Interviewer: The target is an HTH marR-type domain-containing protein: MGTFLRDYEFHLLDAIADNPTVTQAGLAAQLGVAVGSINWYIKRMVAKGYVKATRMHRTRLKYHLTPEGVALLGRRTAEYMEQALLVYRKLRRAAMETAVDIQSKGIECVLLQGDSDATDILRLTLLEHGVVSTSKSADWLVRCVGHDYYLESCTDIRPNDRLHESGSTT

The starting minibinder is: KDKKDKKDKKKDKKKAKKYFKKINKKFGKQFKKFFKILKILKESIKNSKGSKRDSLKYEYYIIEKKAKYLFKRYFKIVKQLLKFL

In silico complex, binder last:
């Protein structure tokens, strides 16, 4: 789970870069974690040499990224950037296959939900194939999971009540 | 000011210069890829009409949105490194 820990390390360093006077409570709220976890992560970042803490006054701390901390942010961003075009190509291929499947079933309109890269790429590909997409309701839904798309009938799953499927006896 | 503080500051400056070069090389390579795609799309848009033009404009938007996000992140990183120089 190095990736999971690196994700929190990245977000913590990123938040400190944006606001060096952010409190641990503010970081906890911003990142959606317990304050005790933030304290543990900050101590870890200091021990690793990514962050320095200095006394601002009385009880307030100011956090500073070291050159190593900034380099970590840069490395993680560059890794993401390097993967972005590969992910784009994978999603385009999957979206093209999905659009053909939709057309073969005589479907003219599908429901898309969310504002992800995967949803944007699918919307583009459906536009190219003359398939209408909507955010309201349709008889068919396309769900994005990882780098894949799944065409589903909305008569079995309501778009706005994904956790509470109604009427299904199958 | 403390001799130790001067030594630490000089050490940090040296590291920051090294990291700045590495980051610029890596990000520059990736930005060239994005700009090449955007350039091709812009030419395709110029030579297109109707629904084809609309779809090319939307693809341009998707790629440009990602490039702008990554440039914003790059700029933040450079700004942080400049604090040491």
């Amino acid at each position: 789970m190095g990736t999971f820990l690196r994700d929190y390390e990245f977000h913590l360093l990123d938040a400190i870069a944006d606001n060096p006077t952010v409190t641990q409570a503010g970081l906890a709220a911003q990142l959606g974690v317990a304050v005790g976890s933030i304290n543990w992560y900050i101590k870890r970042m200091v021990a690793k040499g990514y962050v320095k803490a200095t006394r601002m006054h009385r009880t307030r701390l100011k956090y500073h990224l070291t050159p190593e901390g900034v380099a970590l942010l840069g490395r993680r961003t560059a890794e993401y950037m390097e993967q972005a075009l590969l992910v784009y190509r994978k999603l385009r291929r999957a979206a093209m296959e999905t659009a053909v499947d939709i057309q073969s079933k005589g479907i003219e309109c599908v429901l898309l939900q969310g504002d992800s890269d995967a949803t944007d790429i699918l919307r583009l590909t459906l536009l190219e194939h003359g398939v209408v997409s909507t955010s309201k309701s349709a008889d068919w839904l396309v769900r994005c999971v990882g780098h894949d798309y799944y065409l589903e009938s909305c008569t079995d799953i309501r778009p706005n009540d994904r956790l509470h499927e109604s009427g299904s006896t199958t | 000011k403390d001799k130790k503080d001067k030594k630490d500051k000089k050490k940090d400056k040296k590291k920051a210069k090294k990291y700045f070069k590495k980051i610029n090389k890596k990000f520059g390579k990736q930005f060239k890829k994005f700009f090449k795609i955007l350039k091709i799309l812009k030419e395709s848009i110029k030579n297109s009409k109707g629904s084809k033009r609309d779809s090319l404009k939307y693809e341009y938007y998707i790629i440009e949105k990602k490039a702008k996000y990554l440039f914003k992140r790059y700029f933040k990183i450079v700004k942080q490194l400049l604090k040491f120089l």

Designer: Every structure and outcome here is a computed prediction, with no binding measured.

Interviewer: The first design is p.Lys26Tyr + p.Gln30Met + p.Phe31Val. In binder helix 1, Lys26 touches target Ala78, Gln30 meets target Met81 and Glu82, and Phe31 also meets Met81.

Designer: It ranks far lower than the start. No reliable pose emerges, so contacts cannot explain why.

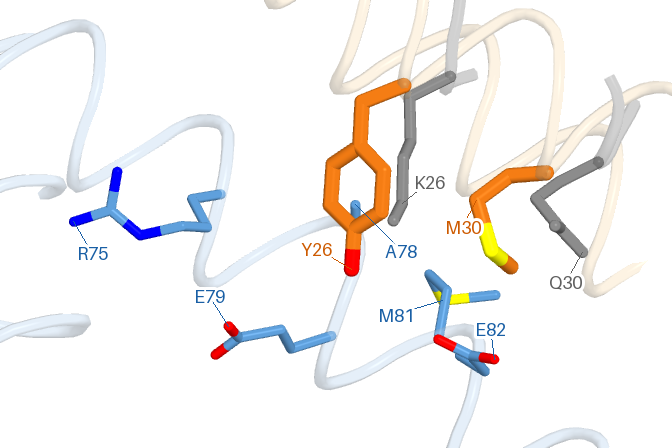
Binder p.Gln30Met + p.Lys26Tyr near target Ala78, Met81 and Glu82, with old side chains gray, new ones orange and target residues blue. Dashes in these pictures mark polar contacts in a single prediction; a bond that most other predictions lack is treated as absent in the text.

Interviewer: What about p.Leu70Gly + p.Arg73Met + p.Gln80Glu, in helix 2? Leu70 touches target Tyr80 and Met81, Arg73 salt-bridges target Asp14, and Gln80 meets target Ala17 and Val70.

Designer: Predicted affinity decreases. Met73 trades the bridge for target Leu73, Glu80 keeps its neighbors, and Gly70 only grazes target Met81. Glycine probably costs both packing and helix stability.

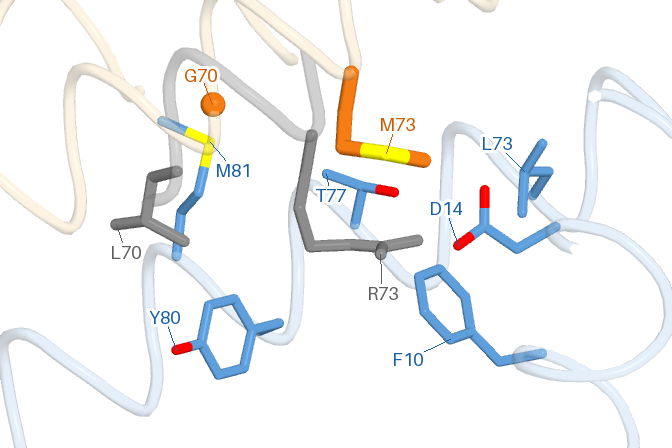
Binder p.Arg73Met + p.Leu70Gly near target Asp14, Leu73 and Met81.

Interviewer: And p.Phe27Leu + p.Tyr58Val + p.Glu59Ile? Phe27 covers target Thr77, Ala78 and Met81, Tyr58 hydrogen-bonds target Arg123, and Glu59 bonds to target Tyr88 and Arg92.

Designer: The calculation strongly disfavors it and finds no dependable pose. Removing two aromatic rings and those polar bonds together may be too much.

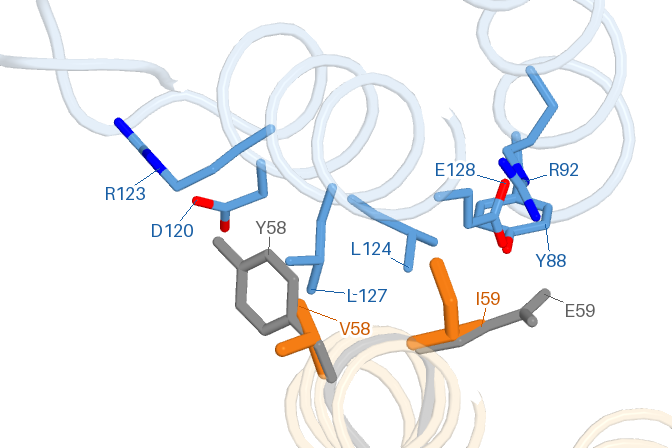
Binder p.Glu59Ile + p.Tyr58Val, overlaid on the incumbent's pose, near target Tyr88, Arg92 and Arg123.

Interviewer: Take p.Lys26Arg + p.Gln30Leu + p.Leu56Ala. The first two positions face target Ala78, Met81 and Glu82, while Leu56 has no lasting contact.

Designer: This ranks higher and becomes the incumbent. Arg26 salt-bridges target Glu82, and Leu30 lies across all three target residues. Charge pairing beside nonpolar packing plausibly helps, though neither is isolated.

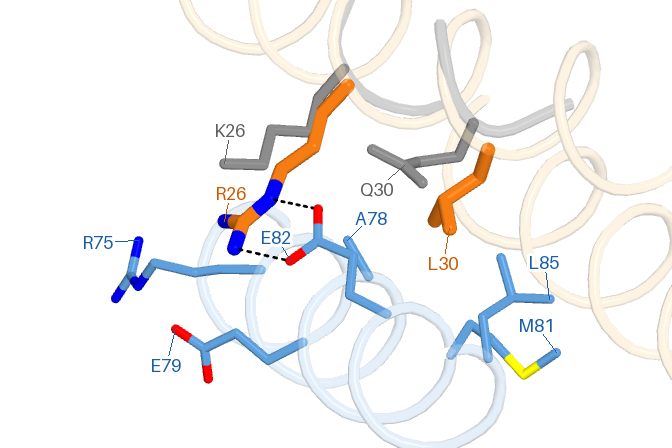
Binder p.Gln30Leu + p.Lys26Arg near target Ala78, Met81 and Glu82.

Interviewer: How about p.Phe34Asn + p.Glu59Arg + p.Leu81Phe? Phe34 touches target Met81 and Leu85, Glu59 pairs with target Arg92, and Leu81 meets target Val70.

Designer: It ranks about level, so the incumbent stays. Asn34 loses target Met81, and Phe81 keeps Val70. Arg59 sits near target Arg92 but bridges Glu128, perhaps offsetting the repulsion.

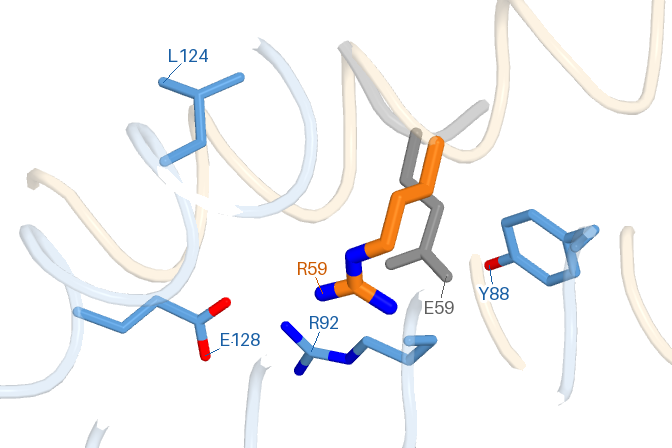
Binder p.Glu59Arg near target Arg92 and Glu128.

Interviewer: And p.Lys15Arg + p.Phe27Leu + p.Leu81Val? Lys15 bridges target Glu68, Phe27 now covers target Gly74, Thr77 and Ala78, and Leu81 meets target Val70.

Designer: Predicted affinity hardly changes. Arg15 preserves the bridge, Leu27 keeps only target Ala78, and Val81 skims Val70. New contacts, including binder Ile23 against target Gly74, may compensate.

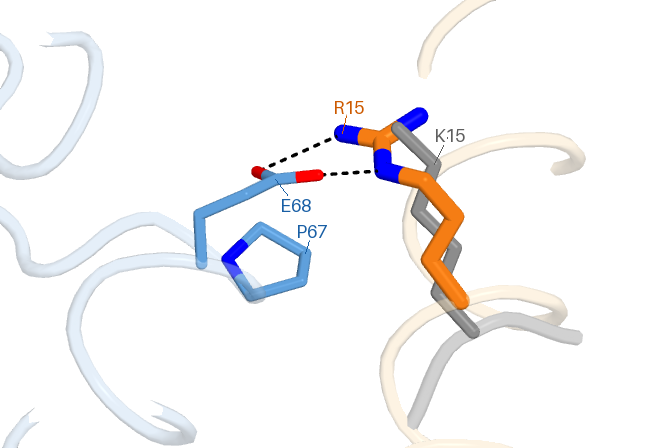
Binder p.Lys15Arg near target Pro67 and Glu68.

Interviewer: What of p.Arg26Met + p.Ile77Gln + p.Phe84Asn? Arg26 bridges target Glu82, Ile77 rests on target Gly74, and Phe84 on target Thr66 and Pro67.

Designer: It ranks far worse, with no trustworthy placement. Losing a charge while making two hydrophobic contacts polar is a possible cause.

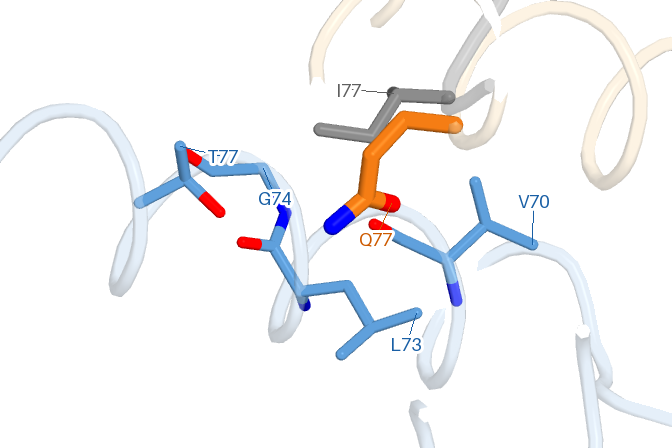
Binder p.Ile77Gln, overlaid on the incumbent's pose, near target Val70 and Gly74.

Interviewer: Consider p.Tyr58Phe + p.Glu59Lys + p.Lys76Gln. Tyr58 now hydrogen-bonds target Asp120, Glu59 bridges target Arg92, and Lys76 bridges target Asp14 and Asp18.

Designer: The modelled interaction gets weaker. Phe58 lacks the bonding hydroxyl, Gln76 disengages, and Lys59 faces target Arg92 without a compensating bridge. Lost polar pairing likely explains it.

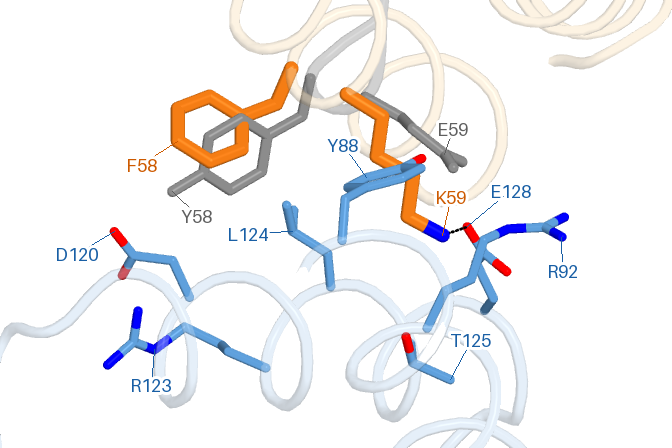
Binder p.Glu59Lys + p.Tyr58Phe near target Arg92 and Asp120.

Interviewer: And p.Lys15Glu + p.Ile63Val + p.Ile77Thr? The old residues contact target Glu68, Tyr88 and Gly74, respectively.

Designer: The ranking is essentially unchanged. Glu15 loses the bridge but keeps target Pro67, Val63 retains target Tyr88, and Thr77 brushes target Val70 and Gly74. That bridge seems dispensable.

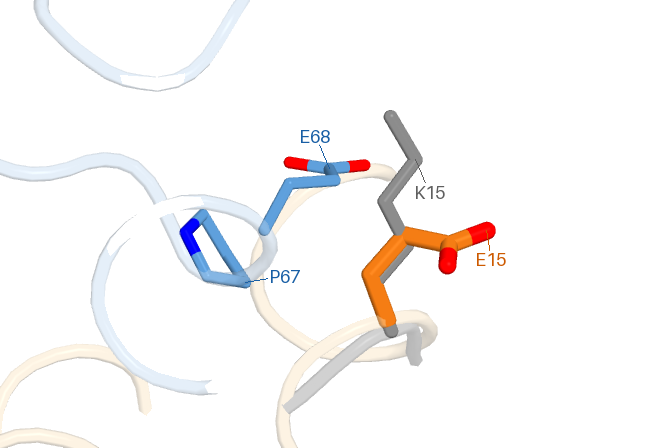
Binder p.Lys15Glu near target Pro67 and Glu68.

Interviewer: What about p.Phe27Gly + p.Tyr58Val + p.Gln80Lys? Phe27 covers target Gly74, Thr77 and Ala78; Tyr58 meets target Asp120, Arg123 and Leu124; Gln80 touches target Ala17 and Val70.

Designer: Predicted affinity decreases sharply. Gly27 loses contact, Val58 keeps only target Leu124, and Lys80 retains both neighbors. Losing both rings probably leaves the interface underfilled.

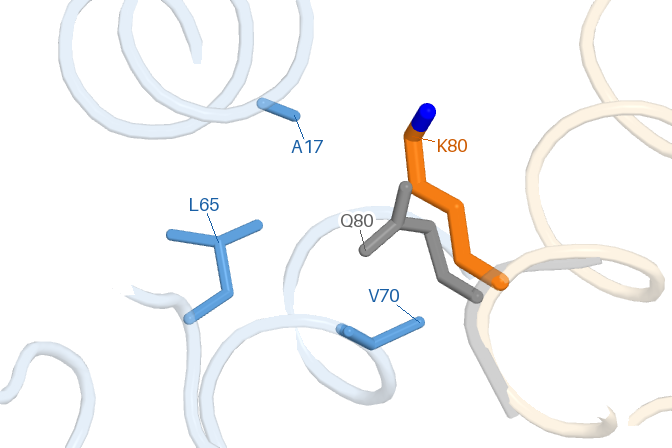
Binder p.Gln80Lys near target Ala17 and Val70.

Interviewer: And p.Phe27His + p.Phe34Tyr + p.Ser51Tyr? Phe27 covers that same patch, Phe34 touches target Met81 and Leu85, and Ser51 meets target Leu127.

Designer: It ranks lower. His27 and Tyr34 hydrogen-bond the target backbone at Gly74 and Met81, and Tyr51 keeps target Leu127. His27 loses target Ala78, so the new bonds may not repay reduced hydrophobic coverage.

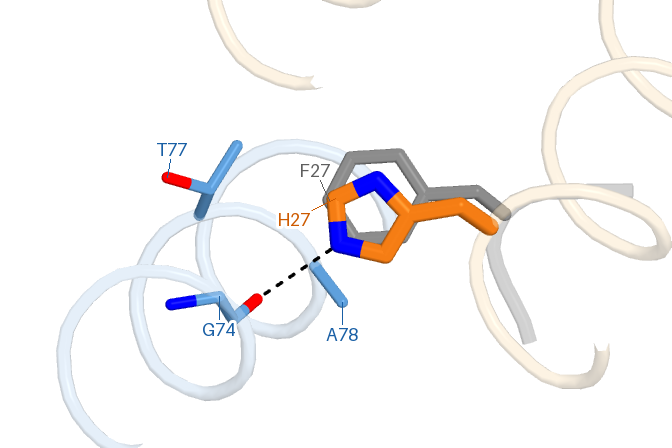
Binder p.Phe27His near target Gly74, Thr77 and Ala78.

Interviewer: How does p.Phe27Trp + p.Leu81Ile + p.Phe84Lys fare? Besides Phe27's patch, this involves contacts with target Val70, Thr66 and Pro67.

Designer: It ranks far worse and docks differently. Trp27 lands on target Met81, Ala84 and Leu85, Ile81 on target Leu124, and Lys84 on target Glu128. Tryptophan may be too bulky for the original site, and lysine a poor substitute for a ring against proline.

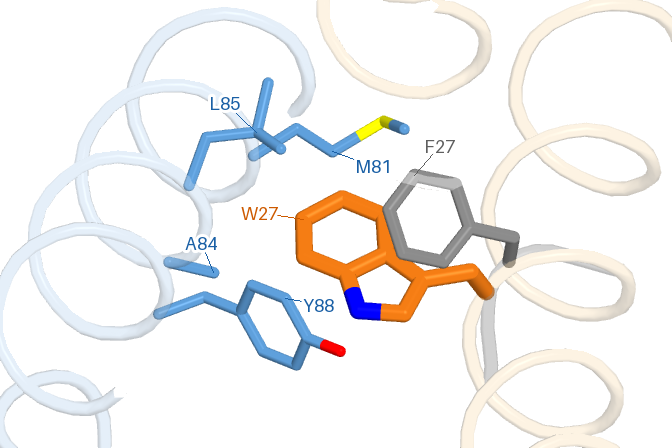
Binder p.Phe27Trp near target Met81, Ala84 and Leu85, with the incumbent overlaid on this design's pose.

Interviewer: Then p.Lys1Met + p.Phe34Tyr + p.Ile62Leu? Lys1, in a loop, has no stable partner, Phe34 touches target Met81 and Leu85, and Ile62 grazes target Asp120 and Leu124.

Designer: The calculation has no real preference. Met1 and Leu62 behave like their predecessors. Tyr34 keeps the packing and bonds to target Met81's backbone, apparently adding little.

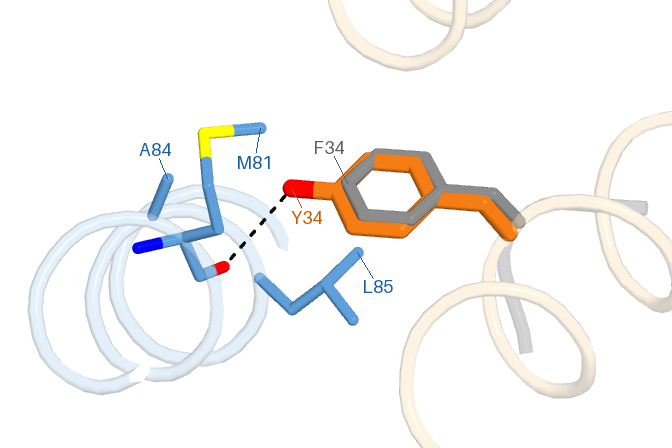
Binder p.Phe34Tyr near target Met81 and Leu85.

Interviewer: And p.Lys33Glu + p.Lys52Leu + p.Arg73Met? Lys33 touches target Leu85 near Arg89, Lys52 skims target Glu128, and Arg73 meets target Phe10, Thr77 and Asp14.

Designer: Predicted affinity increases, making this the incumbent. Glu33 bridges target Arg89, Leu52 lies against target Leu127 and Glu128, and Met73 exchanges target Asp14 for Leu73. Turning repulsion into attraction, together with extra hydrophobic contact, likely outweighs the lost bridge.

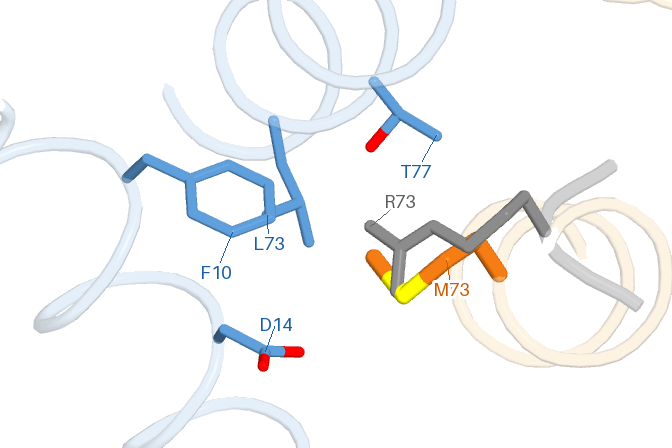
Binder p.Arg73Met near target Phe10, Asp14, Leu73 and Thr77.

Interviewer: What about p.Leu30Arg + p.Leu52Met + p.Phe84Leu? Leu30 spans target Ala78, Met81 and Glu82; Leu52 meets target Leu127 and Glu128; Phe84 covers target Thr66 and Pro67.

Designer: The calculation disfavors it. The new residues lose target Ala78, Leu127 and Thr66, respectively, and the bridges from binder Arg26 and Glu33 disappear. These losses probably add up.

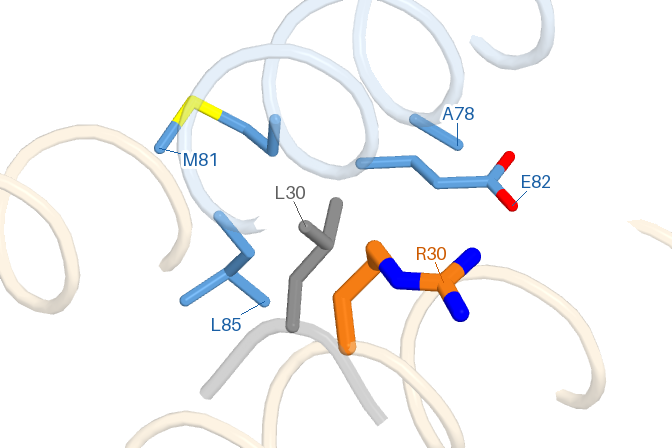
Binder p.Leu30Arg near target Ala78, Met81 and Glu82.

Interviewer: And p.Arg26Asp + p.Leu30Lys + p.Ser55Leu? Arg26 bridges target Glu82, Leu30 packs alongside, and Ser55 touches target Leu124.

Designer: The modelled interaction gets much weaker. Asp26 disengages, Lys30 keeps only target Glu82, and Leu55 retains Leu124. The likely cost is losing both the bridge and the neighboring nonpolar packing.

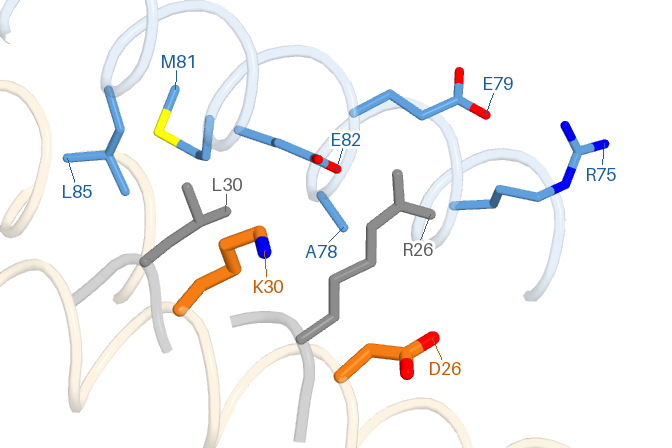
Binder p.Leu30Lys + p.Arg26Asp near target Ala78, Met81 and Glu82.

Interviewer: How about p.Asp12Phe + p.Met73Ser + p.Gln80Phe? Asp12 touches target Pro67; Met73 meets target Phe10, Leu73 and Thr77; Gln80 contacts target Ala17, Leu65 and Val70.

Designer: It ranks worse. Phe12 keeps target Pro67, Phe80 loses target Ala17, and Ser73 scarcely reaches target Thr77. Serine is probably too small and polar for that patch.

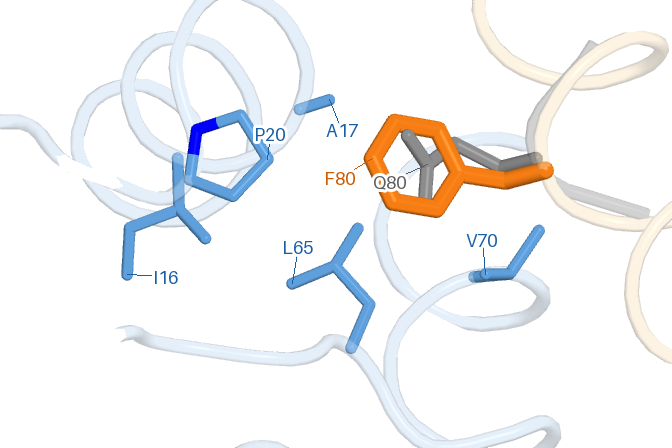
Binder p.Gln80Phe near target Ala17, Leu65 and Val70.

Interviewer: Which design is best overall?

Designer: The one carrying p.Lys26Arg + p.Gln30Leu + p.Lys33Glu + p.Lys52Leu + p.Leu56Ala + p.Arg73Met. It ranks far higher than the start, with a confidently predicted interface: KDKKDKKDKKKDKKKAKKYFKKINKRFGKLFKEFFKILKILKESIKNSKGSLRDSAKYEYYIIEKKAKYLFKMYFKIVKQLLKFL

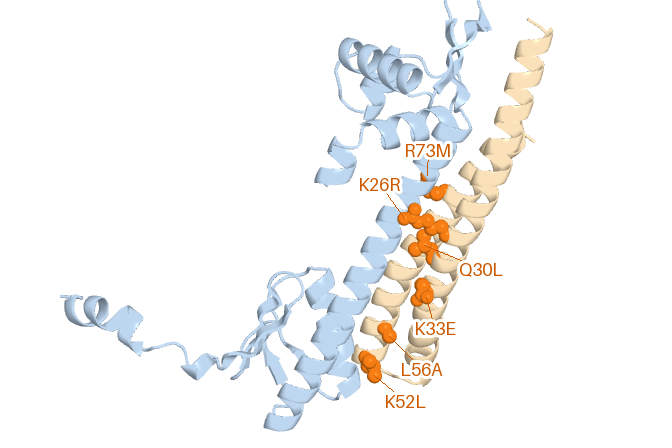
The final complex, with the target pale blue, the binder pale orange and side chains that differ from the start as orange spheres.

Interviewer: What does this target want from a binder?

Designer: Mutations come in groups, so individual roles are inferred. The predictions favor a hydrophobic center: binder Phe27, Leu30 and Phe34 along the target helix from Gly74 to Leu85, and binder Met73 against target Phe10 and Leu73. Binder Ile77, Phe84 and Leu52 extend that packing to target Val70, Pro67 and Leu127, respectively, and Tyr58 is best retained.

Around this, they favor complementary charges: binder Arg26 for target Glu82, Glu33 for target Arg89, and Lys76 for target Asp14 and Asp18. Binder positions 15, 34 and 81 look more tolerant. The calculation disfavors designs with glycine at 27 or 70, histidine or tryptophan at 27, an acid at 26, a positive charge at 30, serine at 73, or no ring at 84.